Client: The target is sarcosine oxidase subunit gamma from an unclassified Jannaschia, possibly just one domain of it: MRDLTPLCALGTTAPRIDTIRSLTLTERLDLALASVTARRGRVSDTRAAITALIETDAPAPGRIAGGPLRAIWTGPDQWLIEAPFATHENIEPILRVAVADAATIVEQTDAWVRFDLAGDDVVPVLERLSNLDHGRMTVGSATFTTIHHLRCLLLRDKGRVVLYGPRASAQSLHHAVLTAMGAV

The starting minibinder is: MDIEKMSTFELLVYISEVYKEAIKQGKKKEADKEIDEFLEKMKGSFPGKEHLQELIRKLLEVLNQ

The two are predicted to dock like this:
Amino acid sequence: MRDLTPLCALGTTAPRIDTIRSLTLTERLDLALASVTARRGRVSDTRAAITALIETDAPAPGRIAGGPLRAIWTGPDQWLIEAPFATHENIEPILRVAVADAATIVEQTDAWVRFDLAGDDVVPVLERLSNLDHGRMTVGSATFTTIHHLRCLLLRDKGRVVLYGPRASAQSLHHAVLTAMGAV
Amino acid sequence: MDIEKMSTFELLVYISEVYKEAIKQGKKKEADKEIDEFLEKMKGSFPGKEHLQELIRKLLEVLNQ
């Protein structure tokens, strides 16, 4: 029997969904995550391994590449690999095979909380939360920003904005976003 | 199972599970032969998966440690 002690970052047994007018904020728990950090002088080898695994070119700076198994550029020598948890629970050992000695892999599934913000014009909500030029973000963008002094990773997906933040601060982050949704 | 339609990730997981079980059952030589035959067929058969052979070889190196 699976342990039903709260698995959600917000302390509930099911993902939180909040709706204010046309805006919806959804907690996501169904992703597996691992970071890939290239060793000195091995960025090109690491990109080749990521390309092989995601079956398309590794992402350019500030971009996302791939399908359900995708790579998010997070720095000159660093990527976050994201995939559905149900079919990719073993993401870290497979990444380790692919990169071999070119990069360091760290399992990240429990390091982050993910919230998806969707609805009619999410830009005003985001402008209340961070100083990025949210109107210029295109689908496939990935960038770090600060939200209430939390370092968050913001992704622009089709039809939604994805917000990753520190799992330990999930309640603070959730509150900040929900307050911003109510203020617009 | 149609291995030509599997994603790279799915194929690596599949081969890993089959190879580990073969080693556990003392059938490593048979598994090595089957994988060698599969890799030979791949040389002309899997457009869009140009690095898959290398990934499988790396996987086997890890599994034989």

Consultant: All structures and binding effects here are computed by a model, not measured.

Client: Would the binder bind better or worse after L59R?

Consultant: Far worse, by the prediction. L59, in the binder's third helix, rests against the target's V97, and with arginine the model finds no convincing way to dock. A long, charged side chain probably suits that nonpolar surface poorly. The starting design remains the reference, meaning the best so far.

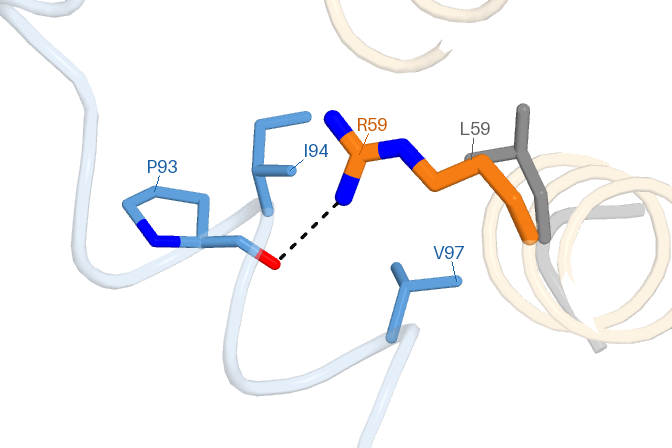
L59R near the target's P93, I94 and V97, with the old side chain gray, the new one orange and target residues blue. Throughout, dashed lines are the polar contacts of just the one model drawn; the text goes by what most predictions agree on, which may be fewer bonds.

Client: Where does the L59P variant land relative to the reference?

Consultant: Below it in predicted binding, with no reliable placement. Proline lacks leucine's reach toward the target's V97, and it cannot donate the backbone hydrogen bond a helix needs. Either could be responsible.

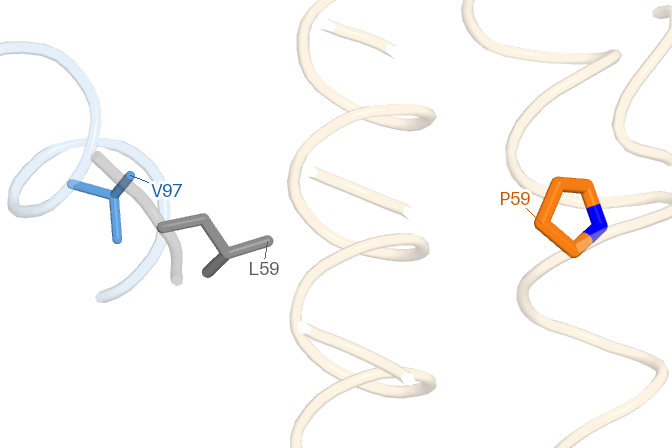
L59P laid onto the reference pose, beside the target's V97.

Client: Is K49F harmful or helpful to the complex?

Consultant: Harmful, the model suggests. K49 sits in a binder loop and only grazes the target's E55, yet the phenylalanine variant has no dependable binding position. Losing a positive charge near that glutamate might matter, but so faint a contact explains little.

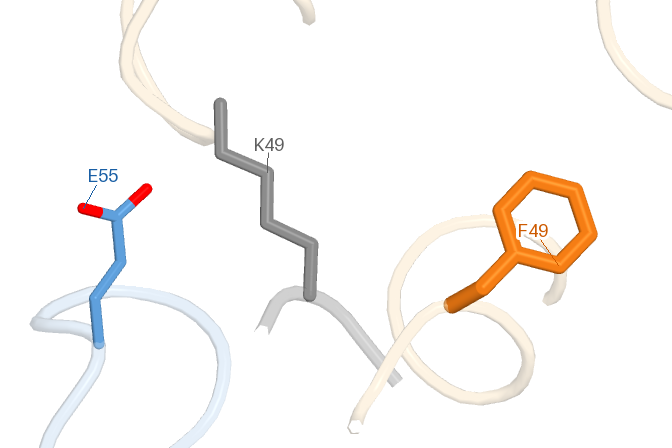
K49F laid onto the reference pose, near the target's E55.

Client: Would the binder bind better or worse after T8I?

Consultant: Better, as modelled, so this variant becomes the reference. T8, in the binder's first helix, packs against the target's loop residue E55 and hydrogen-bonds to it through both backbone and side chain. Isoleucine gives up the side-chain bond but keeps the rest. Nearby, the binder's F9 trades the target's H88 and I91 for A83 and T87, and the binder's V13 also reaches T87. I infer that nonpolar bulk seats this helix better than the hydroxyl does.

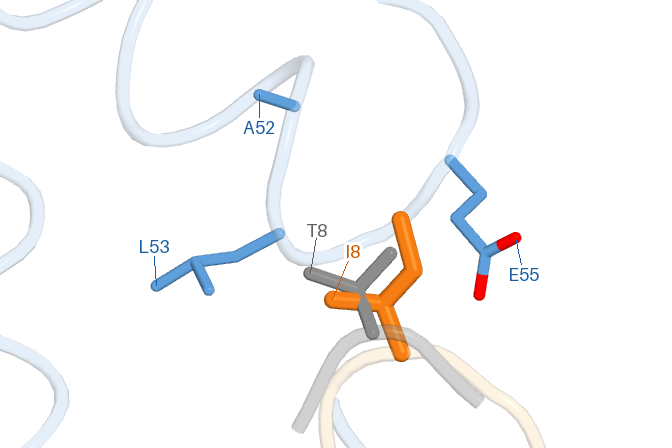
T8I among the target's A52, L53 and E55.

Client: Where does V13D fall against this reference?

Consultant: Far below it, computationally. V13, further along the first helix, lies against the target's T87 and N90, and the aspartate variant cannot be placed with confidence. A negative charge pressed into that spot probably loses too much contact with water.

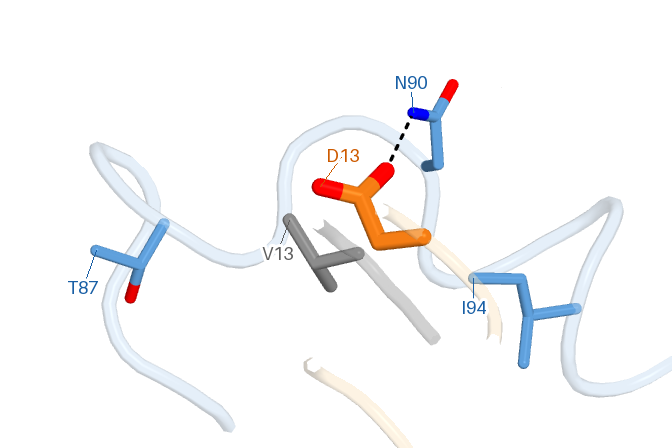
V13D beside the target's T87, N90 and I94.

Client: Does V62Y help or harm the complex?

Consultant: It is predicted to do great harm. V62, late in the third helix, packs against the target's V97. With tyrosine the binder shifts: Y62 lies against the target's R47, P61, W73 and W79, hydrogen-bonding to R47 and to the backbone of P59, while the binder's L55 loses V97. The ring may be too large for the original arrangement, and its new contacts evidently do not compensate.

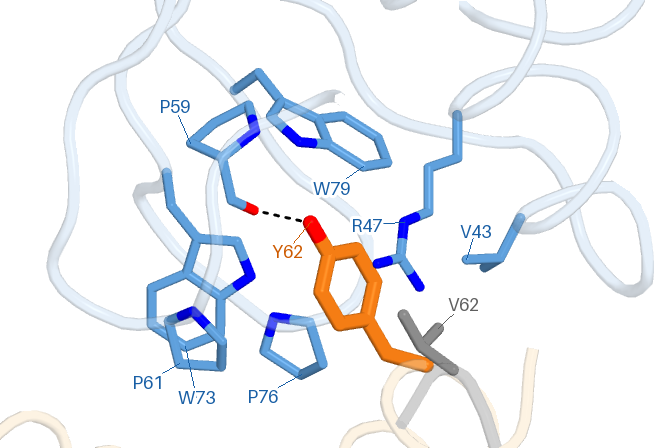
V62Y with the old binder laid onto the new pose, near the target's R47, P59, P61, W73 and W79.

Client: Would binding be better or worse with S7N?

Consultant: Much worse, apparently, with no credible modelled complex. S7, in the loop just before the binder's first helix, hardly meets the target's E55, so contacts do not account for this. Serine often caps the start of a helix, and asparagine may do that with a less suitable geometry here.

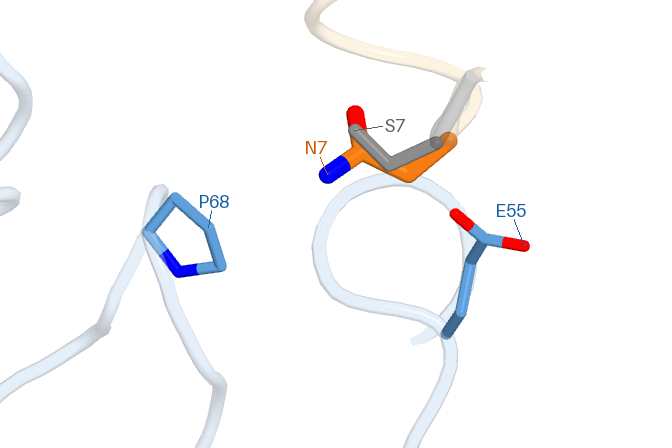
S7N laid onto the reference pose, near the target's E55 and P68.

Client: Where does I8A land?

Consultant: Far below the reference in the predictions. The binder's I8 packs against the target's E55 and bonds to it through the backbone. Alanine could still offer that bond, yet no trustworthy docking emerges. With isoleucine ahead of both threonine and alanine, this position seems to need a substantial nonpolar side chain.

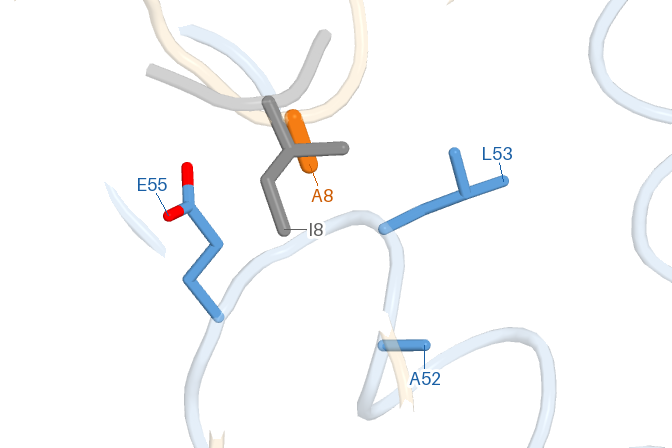
I8A among the target's A52, L53 and E55.

Client: Is L59E harmful or helpful?

Consultant: Very harmful, according to the model, which cannot settle on a complex. In the current reference, the binder's L59 leans on the target's I94, where a carboxylate would be poorly accommodated. Arginine, glutamate and proline all do worse than leucine, suggesting a need for a hydrophobic residue that favors a helix.

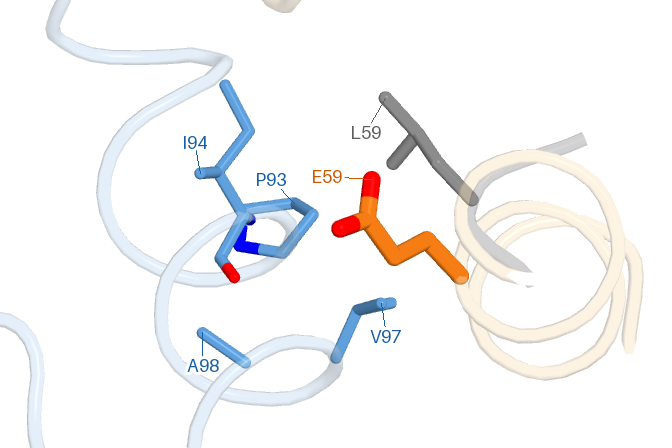
L59E laid onto the reference pose, facing the target's P93, I94, V97 and A98.

Client: Would the binder do better or worse after F9Y?

Consultant: Better, by the calculation, and the reference now carries T8I/F9Y. In the first helix, F9 nestles among the target's L69, A83, T87 and I94. Tyrosine keeps all of that and adds a hydrogen bond to T87. The site seems to suit an aromatic ring with a polar tip, since it offers a threonine among its nonpolar residues.

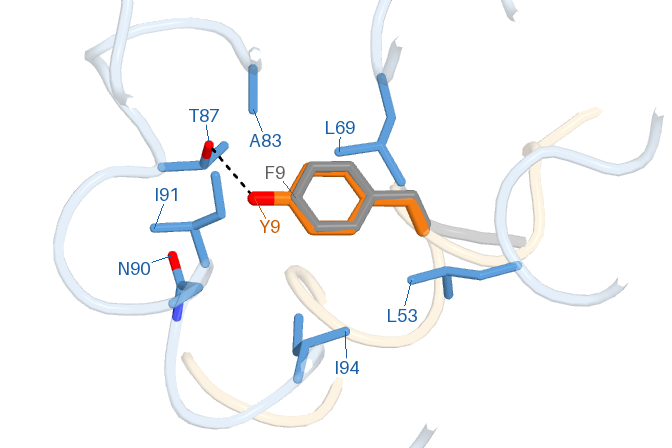
F9Y surrounded by the target's L69, A83, T87 and I94.

Client: With Y9 in place, where does V13D land?

Consultant: Again far below the reference in predicted binding. The binder's V13 still touches the target's T87 and N90, and aspartate again leaves the placement uncertain. The neighboring tyrosine apparently makes a charge no more welcome.

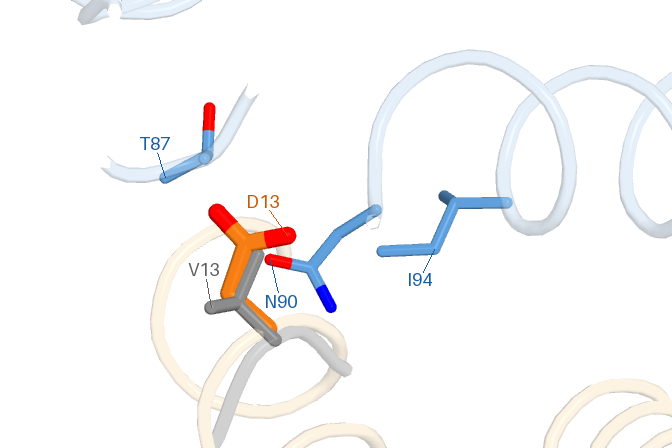
V13D laid onto the reference pose, by the target's T87, N90 and I94.

Client: Is E17S helpful or harmful?

Consultant: It is expected to be very harmful. E17, a turn beyond V13 on the binder's first helix, hydrogen-bonds to the target's N90, and the serine variant yields no convincing complex. Serine is probably too short to make that bond, and it also supports a helix less well.

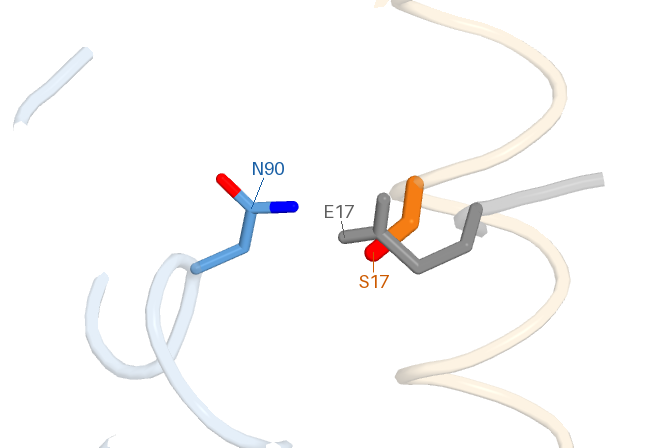
E17S beside the target's N90.

Client: On this reference, does V62Y bind better or worse?

Consultant: Worse, in the model. Here the binder's V62 only brushes the target's V97. Tyrosine again comes with a different placement, against the target's V43, R47, P61, W73 and P76, with hydrogen bonds to R47 and the P59 backbone. A residue can look well connected while the complex as a whole fares less well.

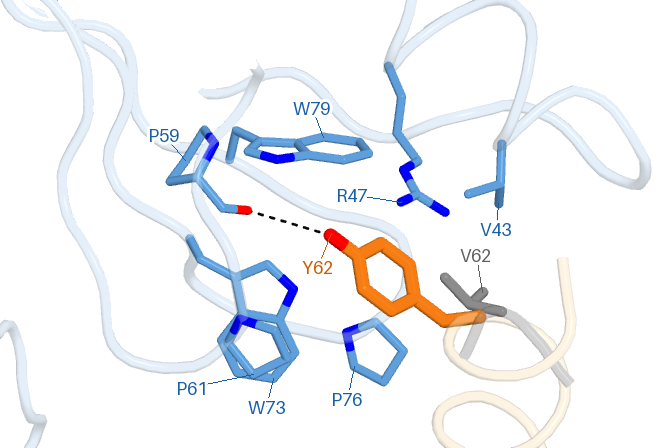
V62Y with the old binder laid onto the new pose, among the target's V43, R47, P59, P61, W73 and P76.

Client: Where does Y9I stand relative to the reference?

Consultant: Far below it, as computed, with no reliable docking. The binder's Y9 fits among the target's L69, A83, T87 and I94 and bonds to T87. Isoleucine has neither ring nor hydroxyl. Since phenylalanine docks without the hydroxyl, the ring's shape and reach are probably the greater loss.

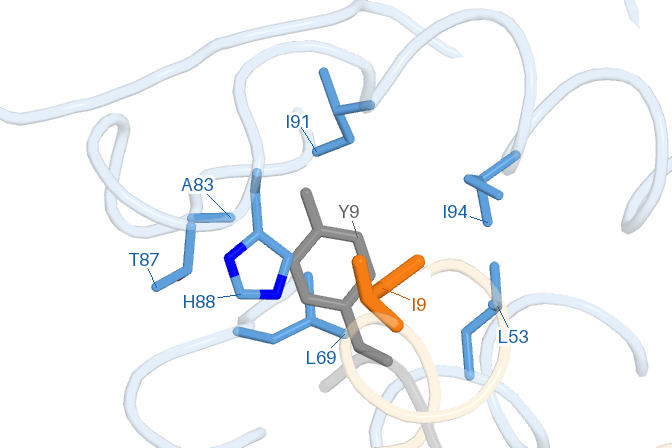
Y9I amid the target's L69, A83, T87 and I94.

Client: Does L55M harm or help?

Consultant: The predicted harm is large, despite the conservative swap. L55, in the binder's third helix, packs against the target's V97 and A98. Methionine keeps only A98, and the binder's L59 also loses the target's I94. Leucine's branched shape may brace this helix better than a slender, flexible chain.

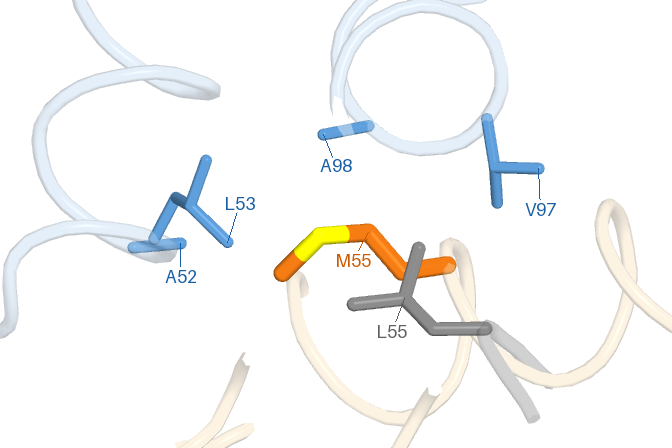
L55M near the target's A52, L53, V97 and A98.

Client: Would binding be better or worse after V13N?

Consultant: Better, the model predicts, and the mutation is kept. The binder's V13 packs against the target's T87 and N90; asparagine retains T87 and hydrogen-bonds to N90. The binder's S16 now also touches N90, and its K20 bonds to it. Asparagine is about the size of aspartate, so the likely distinction is a neutral amide that can donate hydrogen bonds as well as accept them.

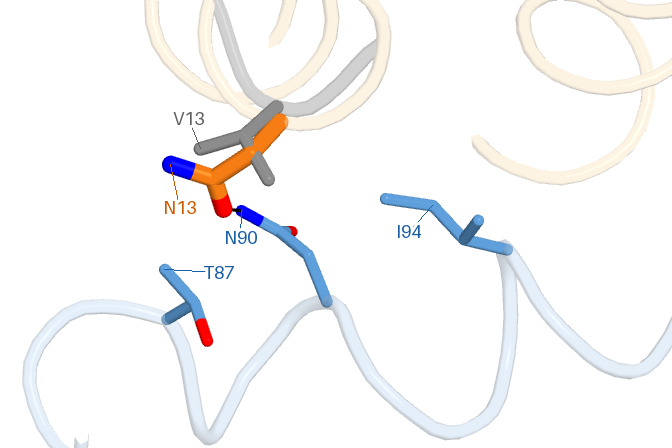
V13N beside the target's T87, N90 and I94.

Client: Which design is best overall?

Consultant: The one carrying T8I/F9Y/V13N, predicted to bind far better than the start, with a confidently modelled interface: MDIEKMSIYELLNYISEVYKEAIKQGKKKEADKEIDEFLEKMKGSFPGKEHLQELIRKLLEVLNQ

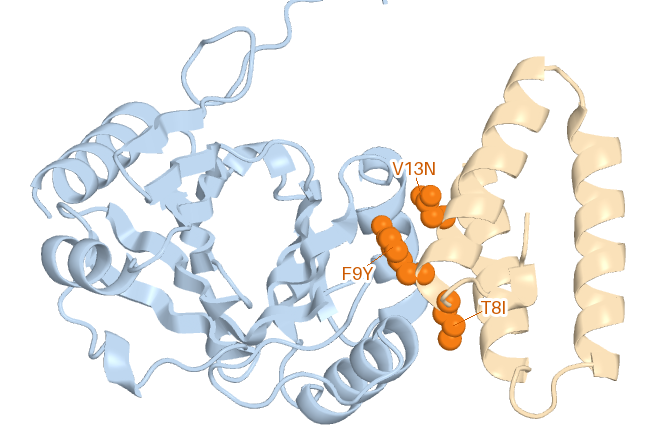
The final complex, with the target pale blue, the binder pale orange and the side chains that differ from the start as orange spheres.

Client: What does this target want from a binder?

Consultant: The predictions favor a first helix that runs from nonpolar packing to polar bonding. Position 8 wants hydrophobic bulk against the target's E55. Position 9 wants an aromatic ring among the target's L69, A83, I91 and I94, preferably tyrosine for its bond to T87, while the binder's L12 also covers I94. Further along, the binder's N13, E17 and K20 all hydrogen-bond to the target's N90. K20 also forms a salt bridge with the target's E89, perhaps offsetting the like charge of E17 nearby.

On the third helix, the predictions favor leucines at 55 and 59 and a compact valine at 62, together covering the target's P93, I94, V97 and A98. They disfavor charge or proline at 59, methionine at 55, tyrosine at 62, aspartate at 13, shortening 8 or 17, and losing the ring at 9. The binder's S7 and K49 also fare better than the replacements tried, for reasons their contacts leave unclear.